User: An exposed isoleucine in a greasy loop stands out on this target, a putative pre-16S rRNA nuclease from a Cloacimonadota bacterium.

Target: MILAMTNSQEERFLGIDYGTKRIGIAISDPLFLIATPLKTVDRKKIDENIREILERFPVKKIIVGYPLRTDGKKGKRAEEVEKFAKKIKEKFNVEIELWDERFSTIEAERLMRDRGEKPSRDKKRVDRIAASLILQSYLDSIREEE

Starting minibinder: QRERELRRRFRREMKKYVAKYYGADIVAIYFPDDDDDDDDDGDDDGDDEIRAAALRDPPFGKKFFDRTYRRLWREIRRELRRRQ

Backbone model:
Amino acid sequence: MILAMTNSQEERFLGIDYGTKRIGIAISDPLFLIATPLKTVDRKKIDENIREILERFPVKKIIVGYPLRTDGKKGKRAEEVEKFAKKIKEKFNVEIELWDERFSTIEAERLMRDRGEKPSRDKKRVDRIAASLILQSYLDSIREEE
Amino acid sequence: QRERELRRRFRREMKKYVAKYYGADIVAIYFPDDDDDDDDDGDDDGDDEIRAAALRDPPFGKKFFDRTYRRLWREIRRELRRRQ
Repeated sequence: MILAMTNSQEERFLGIDYGTKRIGIAISDPLFLIATPLKTVDRKKIDENIREILERFPVKKIIVGYPLRTDGKKGKRAEEVEKFAKKIKEKFNVEIELWDERFSTIEAERLMRDRGEKPSRDKKRVDRIAASLILQSYLDSIREEE
Repeated sequence: QRERELRRRFRREMKKYVAKYYGADIVAIYFPDDDDDDDDDGDDDGDDEIRAAALRDPPFGKKFFDRTYRRLWREIRRELRRRQ
């Protein structure tokens, strides 16, 4: 039943971990089951990379991590993410949703350490894994609403 | 029983799905005990970049896959019981 549902649209979700210098990108499958870390790009090249992805895949929505501070208040980073999301939505006419990333970032570092890896030695990998955790959390949430 | 047949079909469809989007190497990681079913109908040429990305971080993807797999099977089994 679920596996026989859709094929004609082949839409995907994107996940974004918006950083100061680097941006992690993740992409979903067309059935919205699993998020895959895709790549890490320079912040200066994010518009180019989003355009390239949107030309290759129909994208239903872009999920952008929303970095609240430890005290729960908005900081400078959250404001930068809001401006980024507004710009991308207007430029590419694509749906954007901001999604709480606090647990996803902590989980990514824990998962890497559980495998004996050091997050400090591969920051680009941390970025794209974090993007996949953000996206996976969103995908799981919309399936729980069924 | 019909449930056992449906479970087998669900597993086969999930293997085809993983092969289509992630490739045969990822199928071997996600389904390590299934050596008897070696069909190659997962040769969709959609995205070599996505397949390469999945190979970069396969143990991470298996954790999410296993959770999703179990959840989907529970939903299917629940649906089957309602039709009785």

How do they fit together?

Model: That isoleucine, target I34, meets binder F65. The binder's first helix lies along the same loop, its third covers target L38, and its fourth follows target L133 and Q136. All structures and outcomes here are computational predictions from a model that scores the interface, not measurements. Each variant is compared with the parent, the best design so far.

User: What does Y21→M do in the binder's first helix?

Model: It scores level with the parent and is not kept. Methionine rests on target P30 as tyrosine does, suggesting that either supplies enough nonpolar surface.

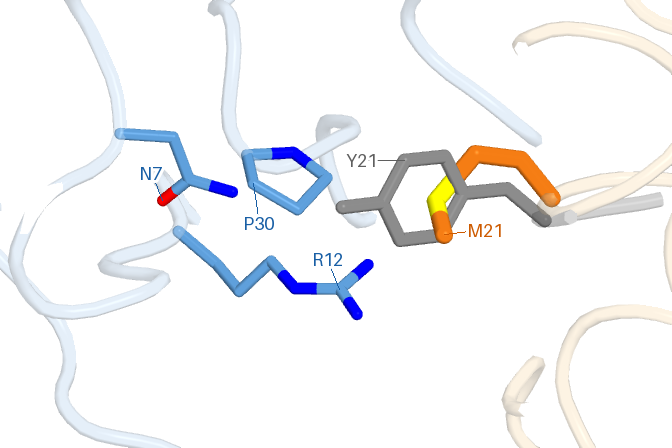
Y21→M near target P30, with the old side chain gray, the new one orange and target residues blue. Here and below, any dashes link polar atoms that lie close in one sampled model; the description keeps to bonds found in a majority of the models.

User: And F64→A/E75→N, in the fourth helix?

Model: Predicted affinity falls, and the binder has no reliable placement. Alanine removes the ring covering target L133 and Q136, a plausible cause, though binder E75, which grazes target R143, changes too.

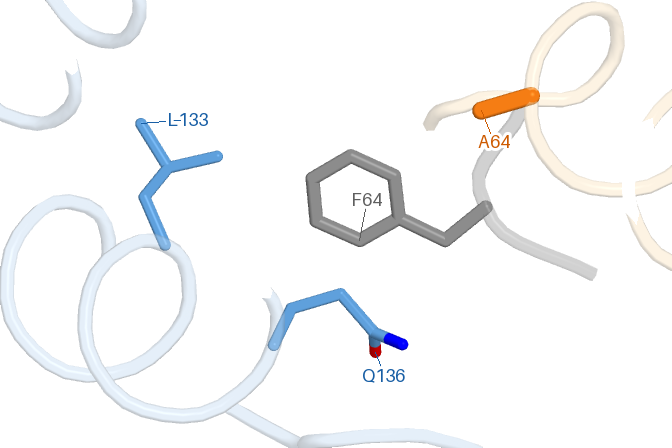
F64→A overlaid on the parent's pose, beside target L133 and Q136.

User: What about F64→H/T68→V?

Model: This variant is predicted to bind better and becomes the parent. Histidine keeps a ring against target Q136 and adds a hydrogen bond to it. Valine settles onto target L33, which threonine only brushes. Polar meets polar and nonpolar meets nonpolar, so either change could contribute.

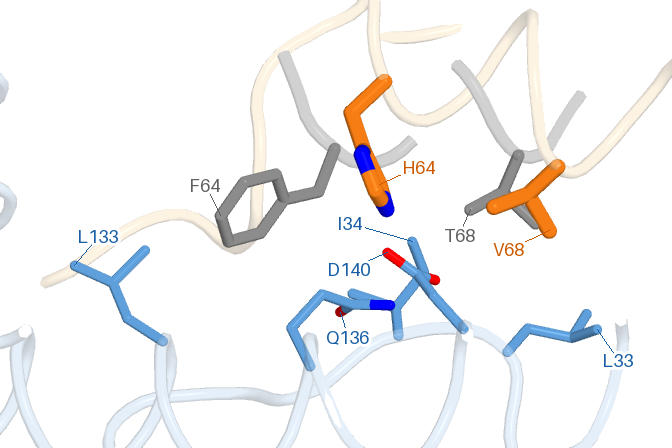
F64→H/T68→V with target L33, I34, L133, Q136 and D140.

User: How does Y30→R/D57→Y fare?

Model: It scores far below the parent, with no dependable pose. Binder Y30, in the second helix, hardly reaches target I34, but loop residue D57 forms salt bridges with target R125 and R128. Losing that negative charge is the likelier problem.

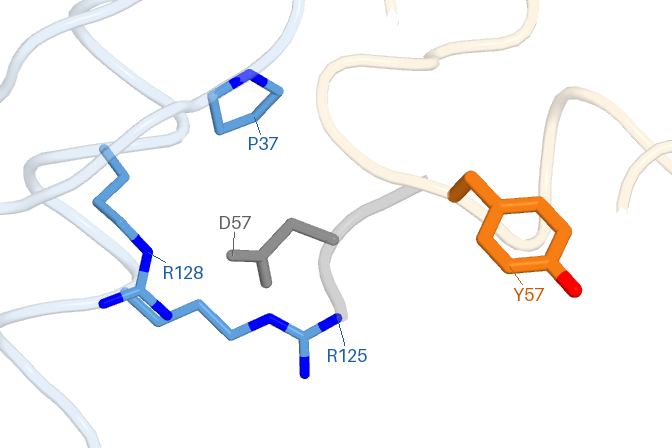
D57→Y overlaid on the parent's pose, near target P37, R125 and R128.

User: What happens with Y17→F/D36→L/F60→V?

Model: Predicted affinity rises, and all three changes carry forward. Phenylalanine gives up tyrosine's hydrogen bonds to target D29 and L31 but lies against both, plus L33. V60 touches target I34 and Q136, where F60 touches L133 and Q136. Binder loop position 36 has no lasting contact either way. The gain cannot be assigned to one change.

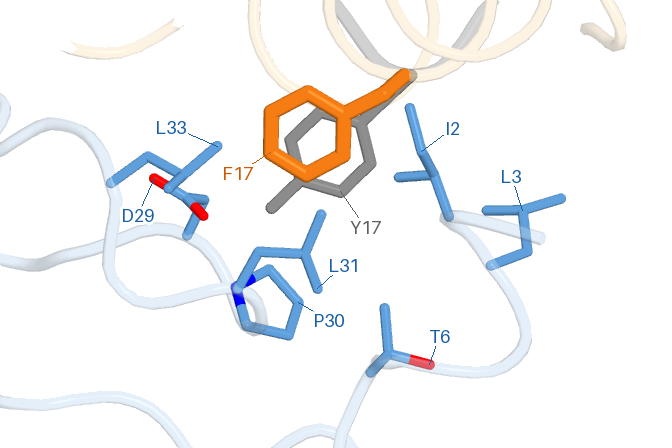
Y17→F beside target D29, P30, L31 and L33.

User: What of A54→Q, in the third helix?

Model: The change is computed to be strongly unfavorable, leaving the pose uncertain. Alanine only skims target T36, so there may be no room for a longer side chain.

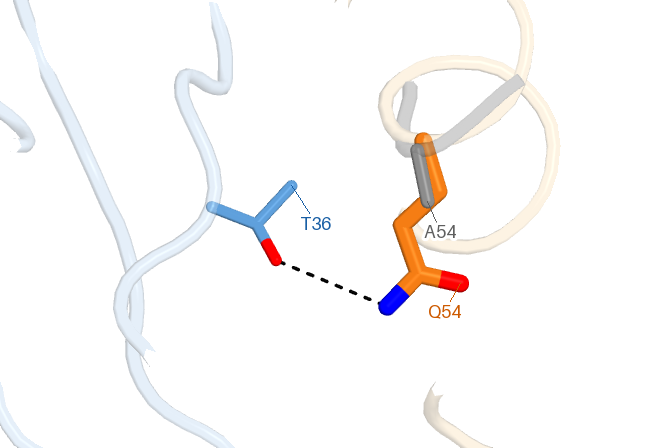
A54→Q next to target T36.

User: And Y21→F/Y22→Q/F65→Y?

Model: Predicted affinity is much lower, and no convincing complex emerges. In the parent, Y21 hydrogen-bonds to target E10, Y22 hydrogen-bonds to target D29 and the I34 backbone, and F65 leans on I34. The variant disturbs that polar network and adds a hydroxyl near a greasy residue; any of these could matter.

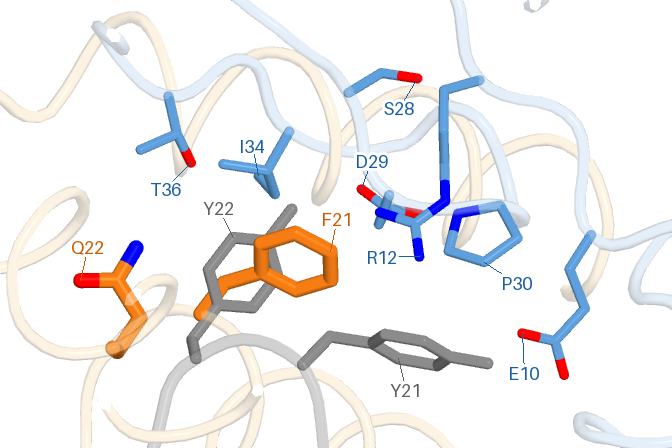
Y21→F/Y22→Q overlaid on the parent's pose, near target E10, D29, P30 and I34.

User: What does F17→L do?

Model: It is predicted to bind far worse. Phenylalanine spans target D29, L31 and L33, while leucine reaches only L31. Hydrophobicity alone seems insufficient: this loop appears to need the breadth of an aromatic ring.

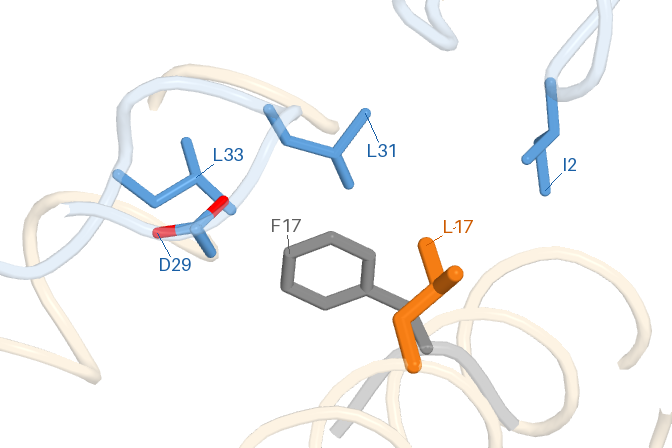
F17→L with target I2, D29, L31 and L33.

User: And E49→R, in the third helix?

Model: Predicted affinity falls sharply, and the binder's position becomes unclear. Glutamate lies on target L38 and pairs with target R56. Reversing the charge probably turns attraction into repulsion.

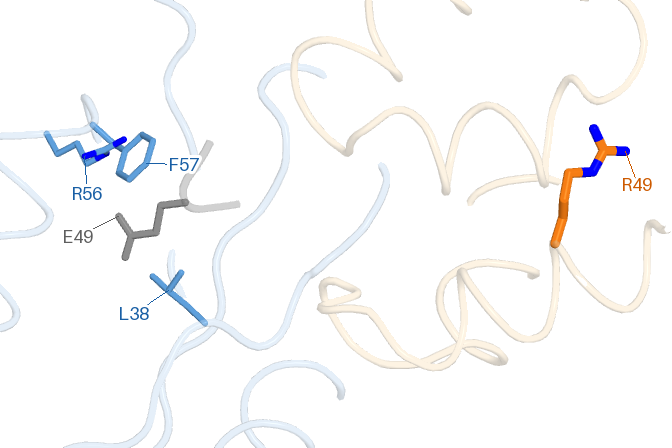
E49→R overlaid on the parent's pose, near target L38, R56 and F57.

User: How about F10→V/R56→Q on the binder?

Model: The variant scores well below the parent, without a trustworthy pose. F10 rests on target I2, and binder R56 hydrogen-bonds to the backbone of target L38. Glutamine would relieve a like-charge approach to target R128, but the shorter side chains may cost both contacts.

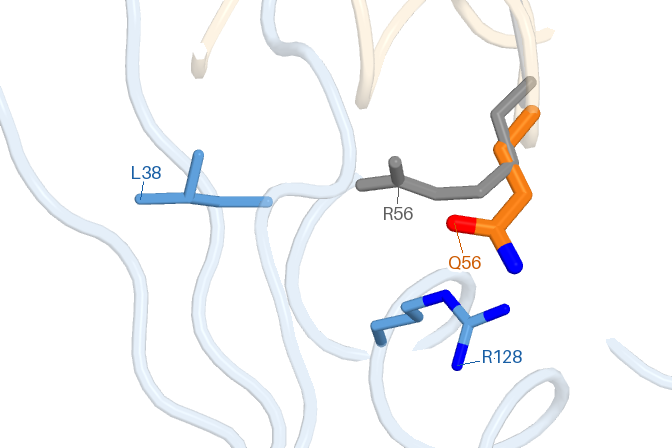
Binder R56→Q near target L38 and R128.

User: What does E75→R do in the fourth helix?

Model: It scores above the parent and is kept. Glutamate's salt bridge with target R143 disappears, and arginine merely grazes target M5. Binder V68 gains contact with R143, but the contacts do not clearly explain the improvement.

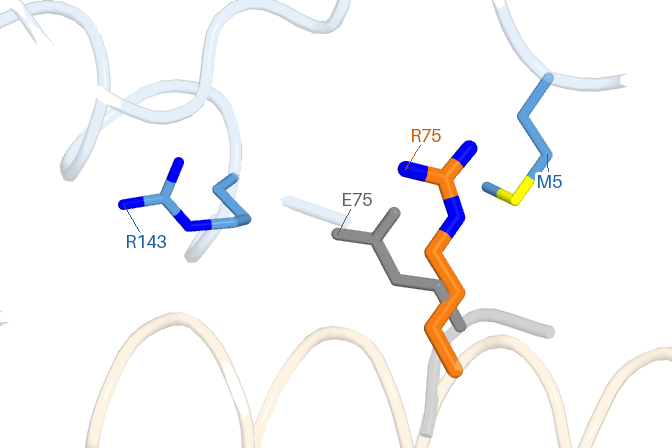
E75→R with target M5 and R143.

User: And Y22→N/R75→Y?

Model: Predicted affinity is far lower, with no settled pose. Asparagine is probably too short to reproduce tyrosine's packing and hydrogen bonds at target D29 and I34. Binder R75 makes little contact, though its replacement may also count.

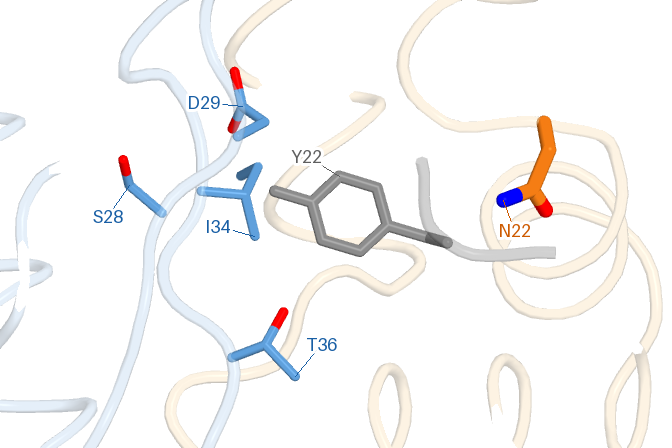
Y22→N overlaid on the parent's pose, near target D29, I34 and T36.

User: What about D57→L?

Model: This is computed to be highly unfavorable, and the pose is unreliable. Leucine might still cover target P37, but it cannot form aspartate's salt bridges with target R125 and R128. With only this position changed, the case for an acid here is stronger.

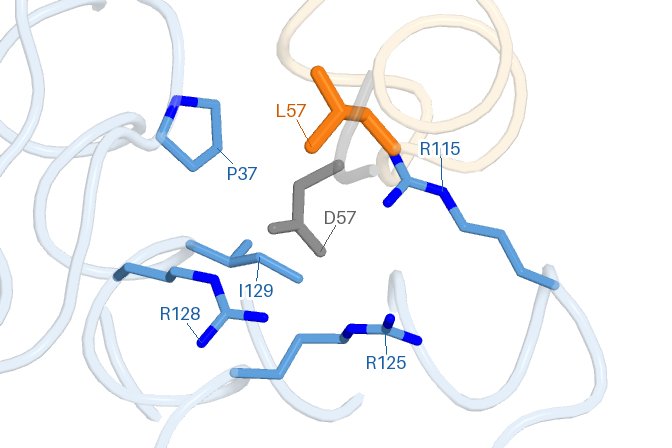
D57→L overlaid on the parent's pose, near target P37, R125 and R128.

User: How does D43→E/P59→G fare?

Model: The variant is predicted to bind better and takes over as parent. Loop position 43 has no persistent target contact before or after. In the fourth helix, proline touches target I34, whereas glycine only brushes target R115. Binder F17 now reaches I34, Y22 hydrogen-bonds to target T36, and D47 pairs with target R56. Glycine's flexibility may let the binder reseat, but its effect is not isolated.

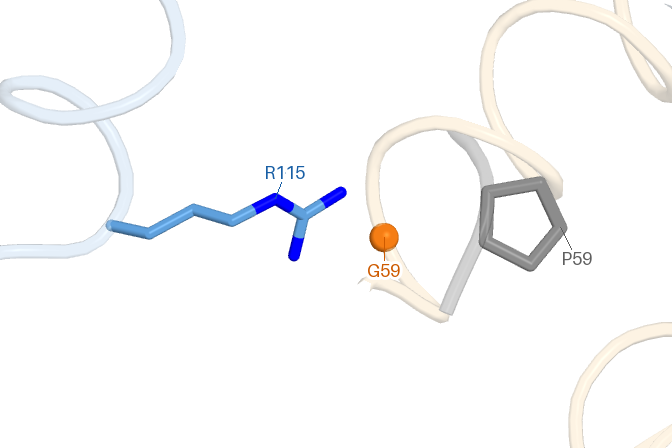
P59→G near target R115, with the old binder overlaid on the new pose.

User: And Y22→F/R71→Q?

Model: Predicted affinity drops steeply, and the model cannot place the binder with confidence. Phenylalanine lacks the hydroxyl that bonds to target T36, and glutamine lacks the charge that pairs with target D140 and E144. Either loss could be responsible.

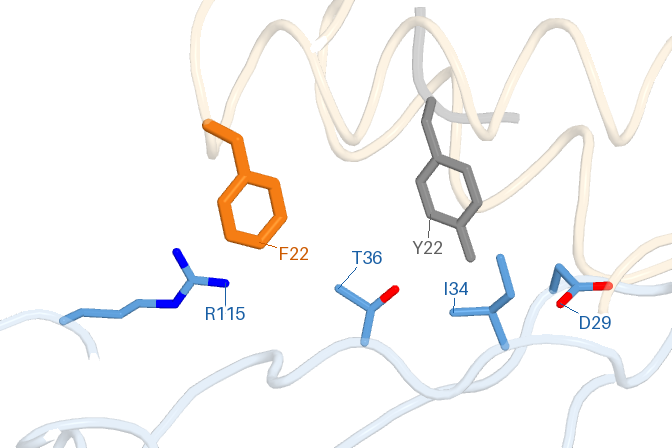
Y22→F overlaid on the parent's pose, near target D29, I34 and T36.

User: What about Y22→F/V27→A/D40→A?

Model: It scores far below the parent and lacks a credible pose. Binder V27, in the second helix, and D40, in a loop, make no consistent target contact. That points to the lost hydrogen bond with target T36, although the alanines could affect the binder's fold.

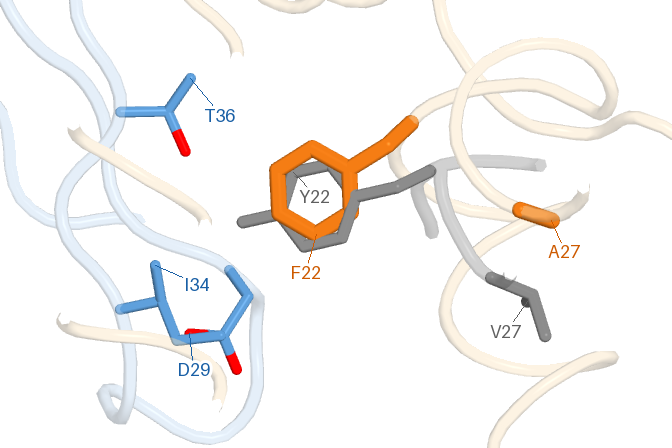
Y22→F/V27→A with target D29, I34 and T36.

User: And Y22→Q/H64→K?

Model: The pair is predicted to bind much worse, with the pose in doubt. Glutamine may not reach target T36 as tyrosine does. Lysine replaces a ring that lies on target Q136 and now hydrogen-bonds to target S132. The two effects cannot be separated.

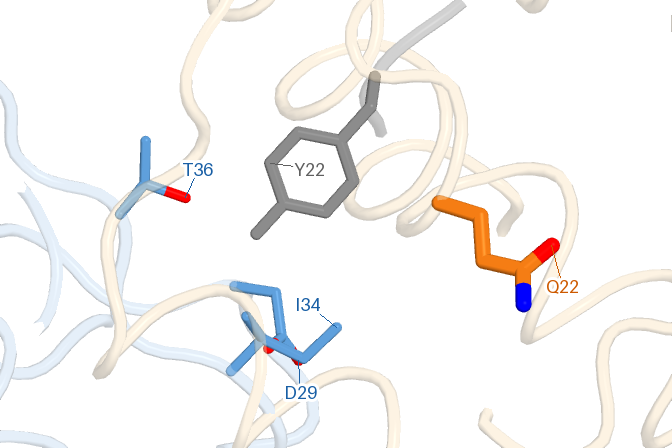
Y22→Q overlaid on the parent's pose, near target D29, I34 and T36.

User: Which design comes out best overall?

Model: The one carrying Y17→F/D36→L/D43→E/P59→G/F60→V/F64→H/T68→V/E75→R. Its predicted affinity is far higher than the starting design's, and its interface is modelled with confidence.

Final design: QRERELRRRFRREMKKFVAKYYGADIVAIYFPDDDLDDDDDGEDDGDDEIRAAALRDPGVGKKHFDRVYRRLWRRIRRELRRRQ

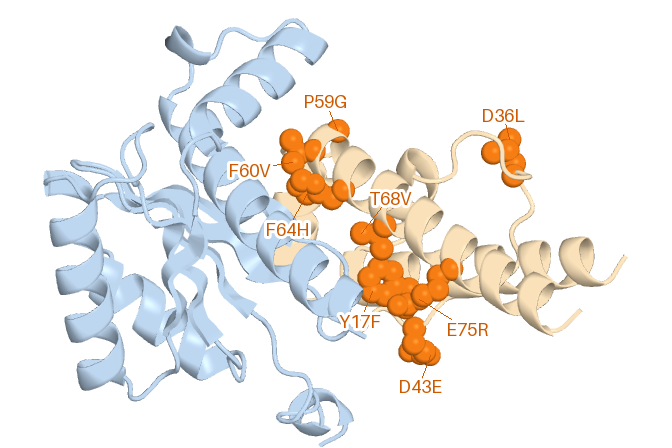
The final complex, with the target pale blue, the binder pale orange and side chains that differ from the start as orange spheres.

User: So what does this target want from a binder?

Model: The predictions favor nonpolar cover for the target's L31, L33 and I34 loop: an aromatic ring at binder position 17, supported by F65 and V68. Binder I50 and A53 cover target I27, F57 and L38, with a small residue preferred next door at 54.

They also favor acids facing the target's basic residues, with binder D57 at R125 and R128, and binder E49 at K39 and R56. Binder Y22 bonds to target T36, H64 to S132, and R71 pairs with D140 and E144. These three look worth keeping, although they change only alongside other positions.

The changes to avoid, by these predictions, are shrinking binder position 17 to leucine, enlarging 54, reversing the charge at 49, removing it at 57 and, less certainly, replacing the tyrosine at 22.